User: The target is the theta subunit of Serratia DNA polymerase III: MSLYYRGYSGNYVGKLHADIAASCVAGKERLNLPVTPALVEAEQPEHLRRYFKQRLEHYRQVAQRLPPEKING

The starting antibody Fv is: VH: QVQLQESGPGLVKPSETLSLTCTVSGFSVSDYDLHWVRQAPGKGLEWLGVIDTGGSTIYNTPFTSRLTISVDTSKNQFSLKLSSVTAADTAVYYCARDDYFSLEHWGQGTLVTVSS VL: EIVLTQSPDFQSVTPKEKVTITCRASQSVMFFLHWYQQKPDQSPKLLIKHISTLESGIPSRFSGSGSGTDFTLTINSLEAEDAATYYCQQSFSPLPTFGQGTKLEIK

Structure prediction before any mutation:
């Protein structure tokens, strides 16, 4: 996997990482786990922060459609 | 009305290069990540690779030495070349448009047969 | 590589019945699980994206659920036109993969 990424500098992987980060924030929010969305946004490359915010809103909507989960210790 | 259409030779000889073009309409090839997927007869779907909006590519591991995906923005087309083909490369080849990491629009597919 | 294993491989079903198809991932794919329908001699058609979001124009009898590694496509009242092969697909990895497919036939 890593070998075929060697030297890749395009937007596809950057967008994928931003989507994953956004879905992680929405997932933590659904489970009432601590998360600070603004800090996660700030970790994204500057040119992907608007994209990240758009995807975060999308994943928040997806998370609302899933069955509630119990958060057990 | 987003449309994708594959074109190219339906028969390719072993050891030669398979070359296909996807012509798109309803969007610009420069605005979307674009994928190739294939399906051998009676088999499942196999992802081949993607070209992103900046022209950078990622290829599936078995194809890294044989596959080239390229874009021609002036013709609103993107292309696939697969070198050194064998009978195992016989498949229906699909082009598809990425929309937020799912493949929302597909071409109709074109069968390529690798045979002597 | 993330392997997606569908179950069953094949199912013969009666119209109007509820059909459930499962997809299990070899590691978590979070929300990045999508479902496609492919009818004979046709290209795949996206049905459901990101676990549960129904694509525009897809009948409401289709639904998706699951989380992480275990996902389900449900057809709540099977219609004759739903006879097709169904594929799950993950896009969590830069190398997307498909499940092996589940073929539904009408009795």
């Amino acid at each position: 996997m890593s070998l075929y990424y060697r030297g890749y500098s395009g937007n596809y992987v950057g967008k994928l990482h931003a989507d994953i980060a956004a879905s992680c924030v929405a997932g933590k929010e659904r489970l009432n786990l601590p998360v600070t969305p603004a800090l996660v946004e700030a970790e994204q490359p500057e040119h992907l922060r608007r994209y990240f915010k758009q995807r975060l809103e999308h994943y928040r909507q997806v998370a609302q459609r899933l069955p509630p989960e119990k958060i057990n210790g | 009305q987003v449309q994708l259409q594959e074109s190219g030779p339906g028969l390719v000889k072993p050891s030669e290069t398979l070359s296909l073009t996807c012509t798109v309409s309803g969007f610009s090839v420069s605005d979307y990540d674009l994928h190739w997927v294939r399906q051998a007869p009676g088999k499942g779907l196999e992802w081949l690779g993607v070209i992103d909006t900046g022209g950078s590519t990622i290829y599936n591991t078995p194809f890294t030495s044989r596959l080239t995906i390229s874009v021609d923005t002036s013709k609103n087309q993107f292309s696939l070349k697969l070198s050194s083909v064998t009978a195992a490369d016989t498949a229906v080849y699909y082009c598809a448009r990425d929309d937020y990491f799912s493949l929302e629009h597909w071409g109709q597919g074109t069968l390529v047969t690798v045979s002597s | 590589e993330i392997v997606l294993t569908q179950s069953p491989d094949f199912q013969s079903v009666t119209p109007k019945e509820k059909v459930t198809i499962t997809c299990r991932a070899s590691q978590s794919v979070m929300f990045f699980l999508h479902w496609y329908q492919q009818k004979p001699d046709q290209s795949p058609k996206l049905l459901i994206k990101h676990i549960s979001t129904l694509e525009s124009g897809i009948p409401s009898r289709f639904s998706g659920s699951g989380s992480g590694t275990d996902f389900t496509l449900t057809i709540n009242s099977l219609e004759a036109e739903d006879a097709a092969t169904y594929y799950c697909q993950q896009s969590f990895s830069p190398l997307p993969t498909f499940g092996q497919g589940t073929k539904l036939e009408i009795k």

Where do they meet?

Model: On a mostly helical surface. VH surrounds target Tyr12 and Lys15 and reaches Gln54 and Arg55, while VL covers target Ile20, Ser23 and Tyr59. All structures and binding effects here are computed predictions, not measurements. Numbering is sequential along each chain, and residues without a VH or VL label are the target's.

User: Is VH D98N with VL F32W an upgrade over the start for binding?

Model: No, it's a predicted downgrade. In CDR-L1, VL Phe32 lies against Asp19, Ile20, Ser23 and Tyr59, and tryptophan keeps only Asp19 and Ile20. VH position 98, in CDR-H3, just grazes Tyr12 either way. The larger ring may fit poorly, though the lost charge could also matter.

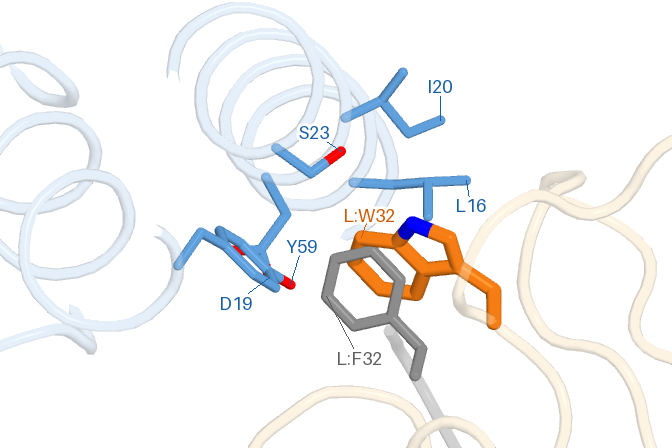
VL F32W near Asp19, Ile20, Ser23 and Tyr59, with the old side chain gray, the new one orange and target residues blue. These views use one predicted model apiece and draw its polar contacts as dashes; only those that persist from model to model count as bonds in the text.

User: Quick sanity check on VL M30L: gain, loss, or wash?

Model: A predicted wash, so the start remains the running best. VL Met30 in CDR-L1 rests on Ser23 and Cys24, whereas branched leucine only brushes them and Ile20. VH Thr53 gains a hydrogen bond to the Tyr8 backbone, which may compensate.

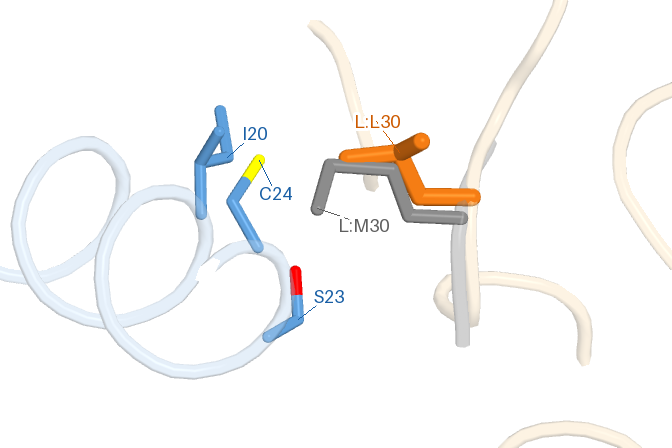
VL M30L beside Ile20, Ser23 and Cys24.

User: Is binding enhanced by the VH F101W variant?

Model: Yes, it's predicted to be enhanced, and this becomes the running best. In CDR-H3, tryptophan keeps phenylalanine's contacts with Tyr12, Lys15, Leu16 and Asp19, and its ring NH donates a hydrogen bond to Asp19. The VL Pro94 backbone also bonds to Tyr12. These additions plausibly outweigh VH Tyr100 losing contact with Tyr51.

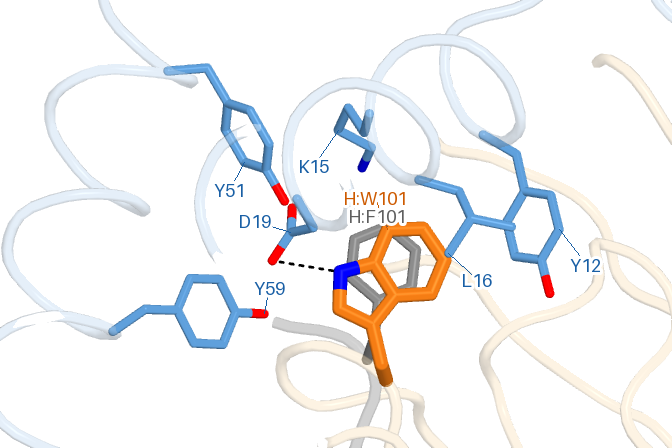
VH F101W among Tyr12, Lys15, Leu16 and Asp19.

User: Is VH W101F with VL T53V and P96L an upgrade over the running best?

Model: No, it's a sideways move in the predictions, and isn't kept. Phenylalanine gives up the Asp19 hydrogen bond, and valine in CDR-L2 lacks the hydroxyl that bonds VL Thr53 to Arg65. VL position 96 in CDR-L3 hardly reaches Tyr12 either way. New packing elsewhere, on Leu16, Tyr51 and Tyr59, may offset the losses.

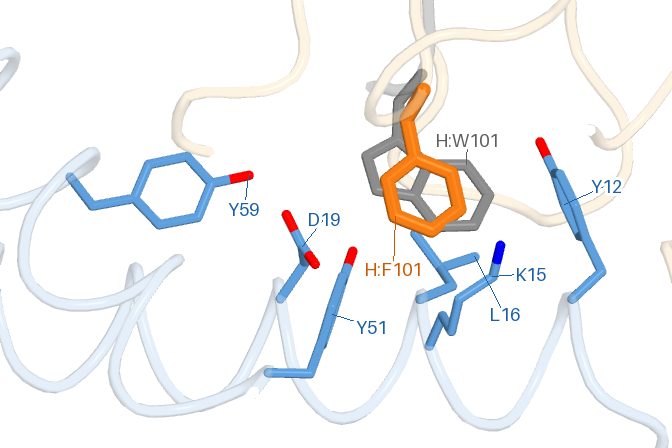
VH W101F with Tyr12, Leu16, Asp19 and Tyr51.

User: VH W101Y: gain, loss, or wash?

Model: A predicted loss. Tyrosine covers the same residues as tryptophan, but hydrogen bonds to the backbone of Tyr12 and Leu16 instead of to Asp19. The bond from VL Pro94 to Tyr12 also goes. Perhaps the new bonds don't repay the cost of burying a hydroxyl.

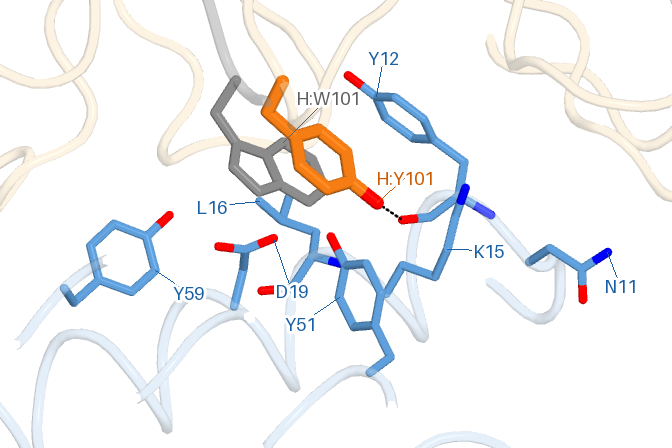
VH W101Y beside Tyr12, Lys15, Leu16 and Asp19.

User: Do VH D52N and W101Y with VL F92Y enhance binding?

Model: No, predicted binding is greatly diminished. In the running best, VH Asp52 in CDR-H2 hydrogen bonds to the backbone of Asn11 and Tyr12, VH Trp101 bonds to Asp19, and VL Phe92 in CDR-L3 leans on Ile20. The variant can't be placed reliably on the target, so its contacts are unknown and no single mutation takes the blame.

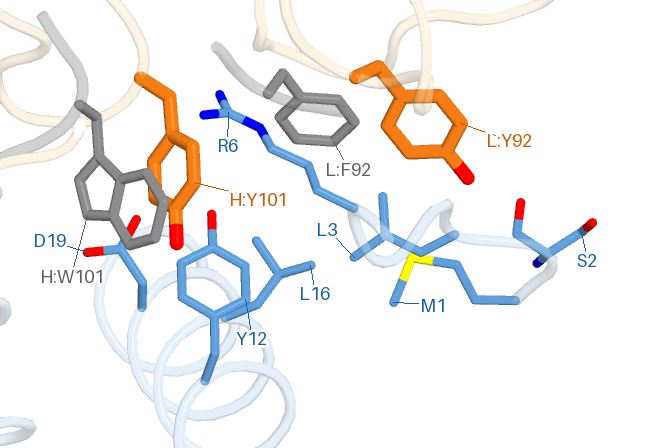
VH W101Y and VL F92Y, with Tyr12, Leu16 and Asp19.

User: Is VH Y100E with VH W101A an upgrade?

Model: No, it's a large predicted downgrade. In CDR-H3, VH Tyr100 hydrogen bonds to Gln54 and lies along Arg55; glutamate trades the Gln54 bond for a salt bridge with Arg55. Alanine keeps none of tryptophan's steady contacts. The new charge pair apparently can't make up for removing both rings.

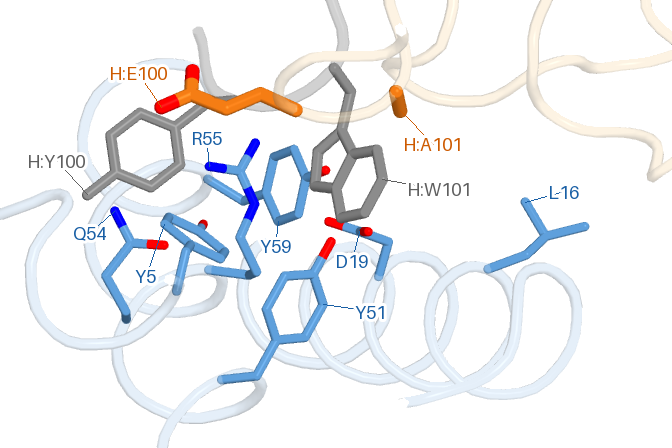
VH Y100E and W101A near Leu16, Asp19, Gln54 and Arg55.

User: Quick check on VL F31H with VL L95G: gain, loss, or wash?

Model: A predicted gain, and both mutations join the running best. In CDR-L1, VL Phe31 touches Ser23, whereas histidine sits against Tyr59 and hydrogen bonds to it. Glycine in CDR-L3 gives up leucine's contact with Tyr4. The binder shifts, bringing VL Phe32 onto Leu16 and VL Pro94 onto Val13 while shedding some other contacts. The polar ring, a more flexible loop or both could be responsible.

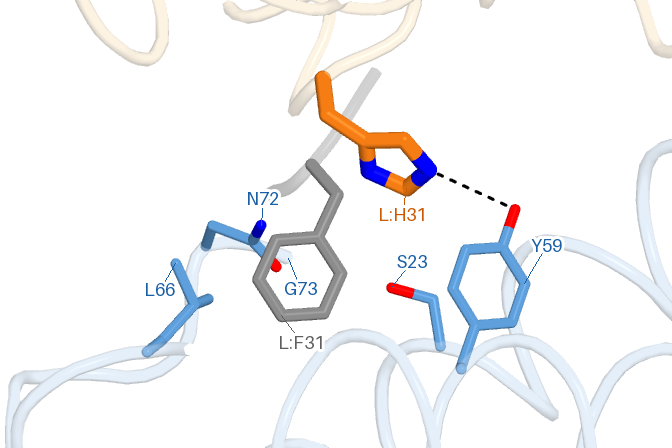
VL F31H with Ser23, Tyr59 and Leu66.

User: Is binding enhanced by VH W101F with VL H31F and P94A?

Model: No, it's predicted to be diminished. VL Phe31 spreads over a patch including Tyr59, Val62 and Leu66 but can't hydrogen bond to Tyr59, and VH Phe101 loses the Asp19 bond. In CDR-L3, alanine gives up proline's packing on Tyr5, Val13 and Leu16. The pose shifts, and the added hydrophobic contact seems too little to cover these losses.

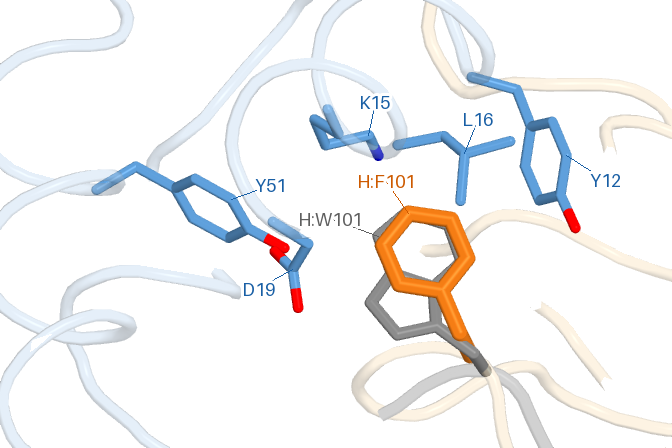
VH W101F near Tyr12, Lys15, Leu16 and Asp19.

User: Is VH W101F alone an upgrade?

Model: No, it's a predicted sideways move, so tryptophan stays. The Asp19 hydrogen bond goes, but VL Phe32 now meets Asp19 and VH Tyr100 meets Tyr51. Tryptophan's earlier advantage thus seems to depend on its surroundings, and the previous variant's loss probably involves its VL mutations.

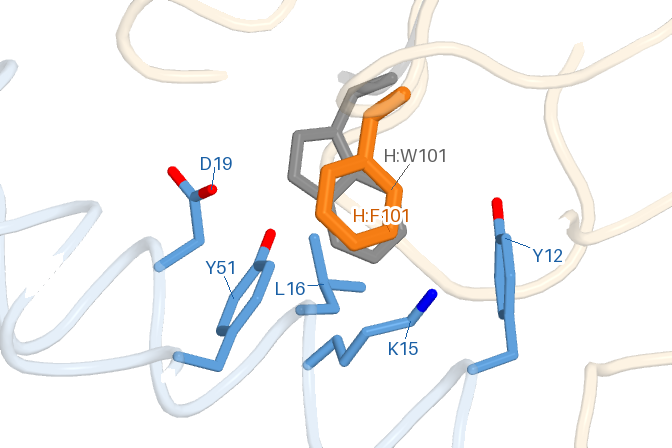
VH W101F with Tyr12, Lys15, Asp19 and Tyr51.

User: VH T53D and W101F with VL F32Y: gain, loss, or wash?

Model: A computed gain, and all three are carried forward. In CDR-H2, VH Asp53 keeps threonine's hydrogen bond to Asn11 and adds a salt bridge with Lys15. VL Tyr32 retains the packing on Leu16 and Ile20 and adds hydrogen bonds to Asp19 and the Ile20 backbone. Asp19 therefore still has a partner, although VH Phe101 only packs against it. Since VH W101F alone is neutral, the gain probably comes from one or both of the others.

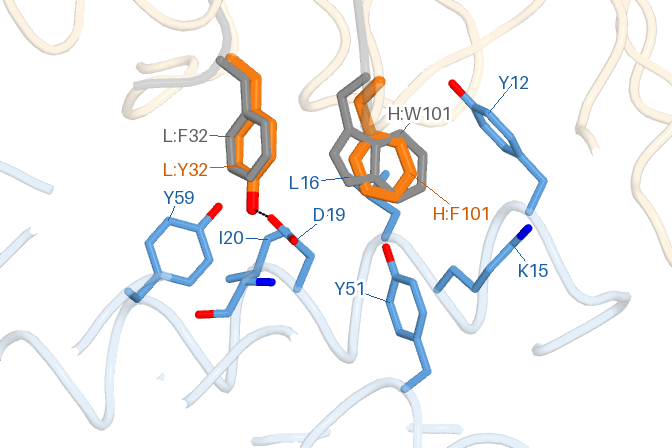
VH W101F and VL F32Y around Lys15, Leu16, Asp19 and Ile20.

User: Does VH D33K with VL F92I enhance binding?

Model: No, predicted binding is sharply diminished. VH Asp33 in CDR-H1 touches Tyr12 and forms a salt bridge with Lys15, while VL Phe92 covers Ile20. Lysine might repel Lys15 and isoleucine might cover Ile20 less well, but the variant has no dependable modelled placement to confirm either idea.

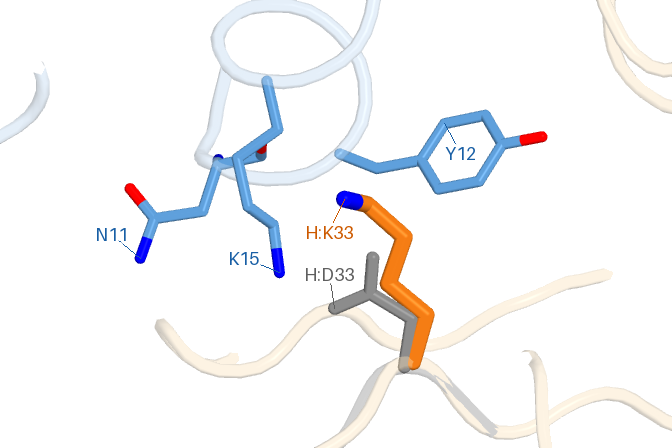
VH D33K, overlaid on the earlier design's pose, near Asn11, Tyr12 and Lys15.

User: Are VH D53L, G54I and Y100I together an upgrade?

Model: No, they're a predicted downgrade. Leucine forfeits aspartate's links to Asn11 and Lys15. VH Ile100 still lies on Arg55 but lacks tyrosine's bond to Gln54. In CDR-H2, VH Ile54 presses on Asn11, which glycine only skims, yet the pose shifts and VH Asp52 loses its bond to the Asn11 backbone. Hydrophobic side chains seem poor substitutes beside these polar residues.

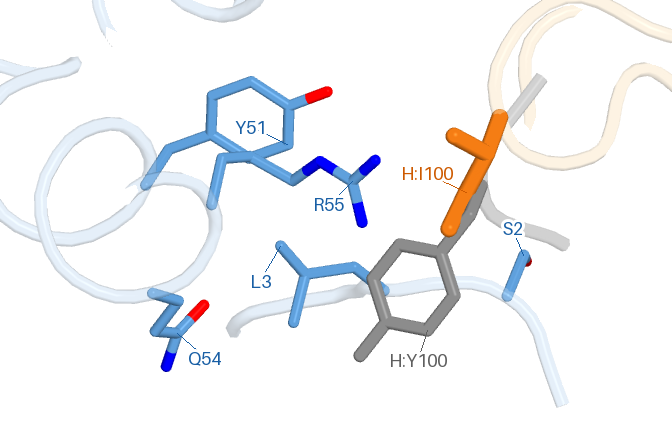
VH Y100I beside Tyr51, Gln54 and Arg55.

User: Quick sanity check on VH G54S with VL P94T: gain, loss, or wash?

Model: A predicted wash, so neither is kept. Serine makes fuller contact with Asn11 than glycine, while threonine keeps proline's contact with Val13 but loses Leu16. The effects may cancel, or both may be small.

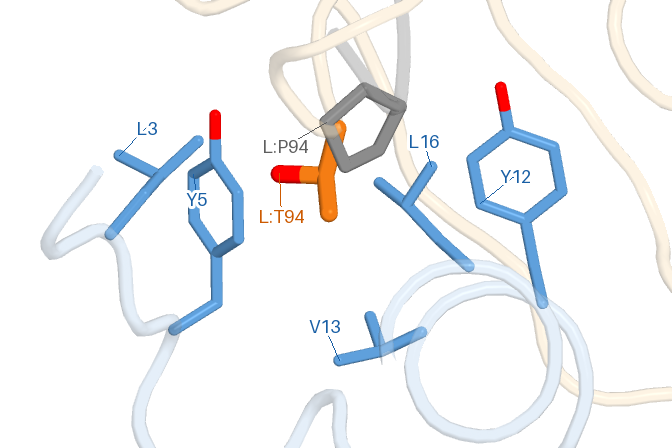
VL P94T near Tyr12, Val13 and Leu16.

User: Is binding enhanced by VH Y100R with VL Y32H?

Model: No, it's expected to be greatly diminished. Arginine loses the Gln54 bond and puts a positive charge beside Arg55. Histidine keeps only the Ile20 packing, dropping tyrosine's hydrogen bonds and its contacts with Leu16 and Asp19. VL His31 also loses its bond to Tyr59. Repulsion and lost polar contacts probably both contribute.

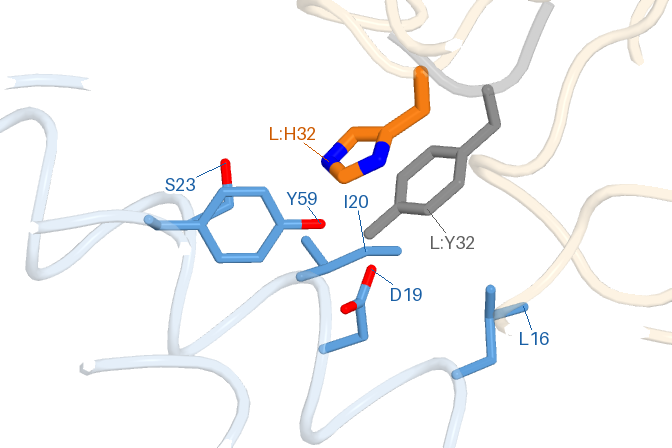
VL Y32H with Leu16, Asp19, Ile20 and Tyr59.

User: Is VL M30L with VL P94A an upgrade?

Model: No, it's a predicted sideways move, and the running best stands. Leucine rests on Ile20 as methionine does. Alanine loses proline's snug contact with Val13 and Leu16, and VH Tyr100 loses its Gln54 bond. The contacts don't explain why this costs so little.

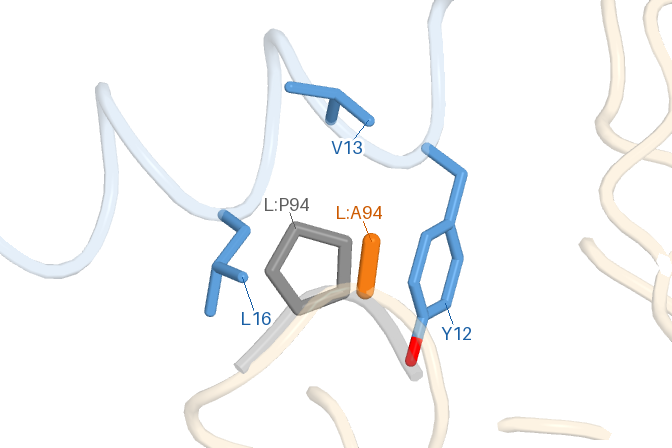
VL P94A beside Tyr12, Val13 and Leu16.

User: VL P96F: gain, loss, or wash?

Model: A wash, by prediction, and it isn't kept. Proline and phenylalanine alike scarcely reach Tyr12 from CDR-L3, so the larger ring adds no real contact. VH His35 and VH Val50 come away from Tyr12 without an evident penalty.

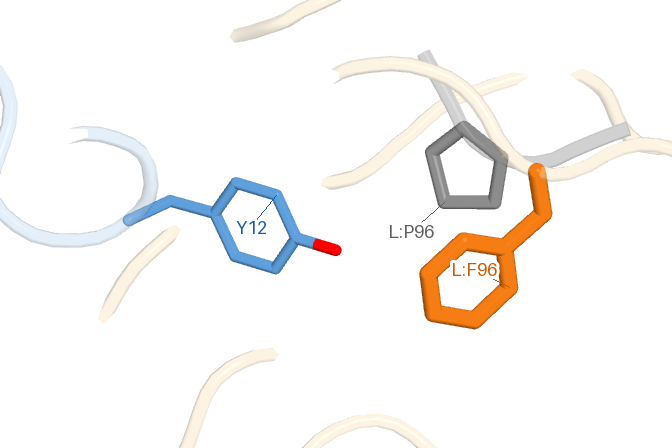
VL P96F near Tyr12.

User: Which design is best overall?

Model: The one carrying VH T53D with VL F31H, F32Y and L95G, which is predicted to bind far better than the start and has a confidently modelled interface: VH: QVQLQESGPGLVKPSETLSLTCTVSGFSVSDYDLHWVRQAPGKGLEWLGVIDDGGSTIYNTPFTSRLTISVDTSKNQFSLKLSSVTAADTAVYYCARDDYFSLEHWGQGTLVTVSS VL: EIVLTQSPDFQSVTPKEKVTITCRASQSVMHYLHWYQQKPDQSPKLLIKHISTLESGIPSRFSGSGSGTDFTLTINSLEAEDAATYYCQQSFSPGPTFGQGTKLEIK

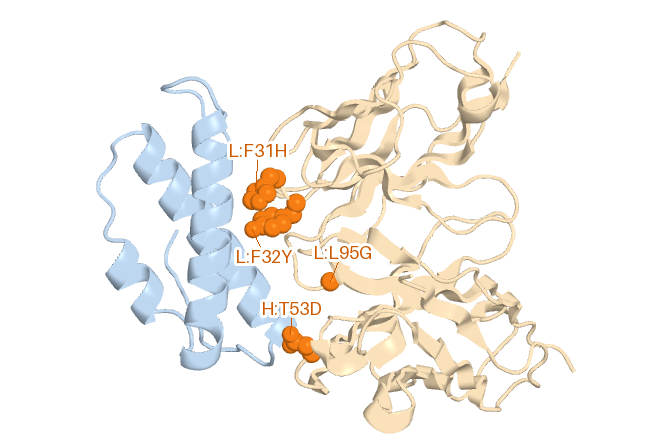
The whole complex, with the target pale blue, the binder pale orange and side chains that differ from the start as orange spheres.

User: What does this target want from a binder?

Model: The predictions favor acidic residues facing Asn11, Tyr12 and Lys15: VH Asp33 and VH Asp53 pair with the lysine, and VH Asp52 holds the backbone. They favor aromatics in CDR-H3, with VH Tyr100 against Gln54 and Arg55, and phenylalanine or tryptophan at VH 101 over Tyr12 and Leu16. In CDR-L1 they favor rings that can hydrogen bond, VL His31 for Tyr59 and VL Tyr32 for Asp19 and Ile20, with VL Phe92 also covering Ile20. VL positions 30, 94 and 96 tolerate some change.

They disfavor tyrosine at VH 101. The other warnings come from combined mutations and are less certain: avoid positive charge near Lys15 or Arg55, removing the CDR-H3 rings, hydrophobic replacement of VH Asp53, and tryptophan or histidine at VL 32.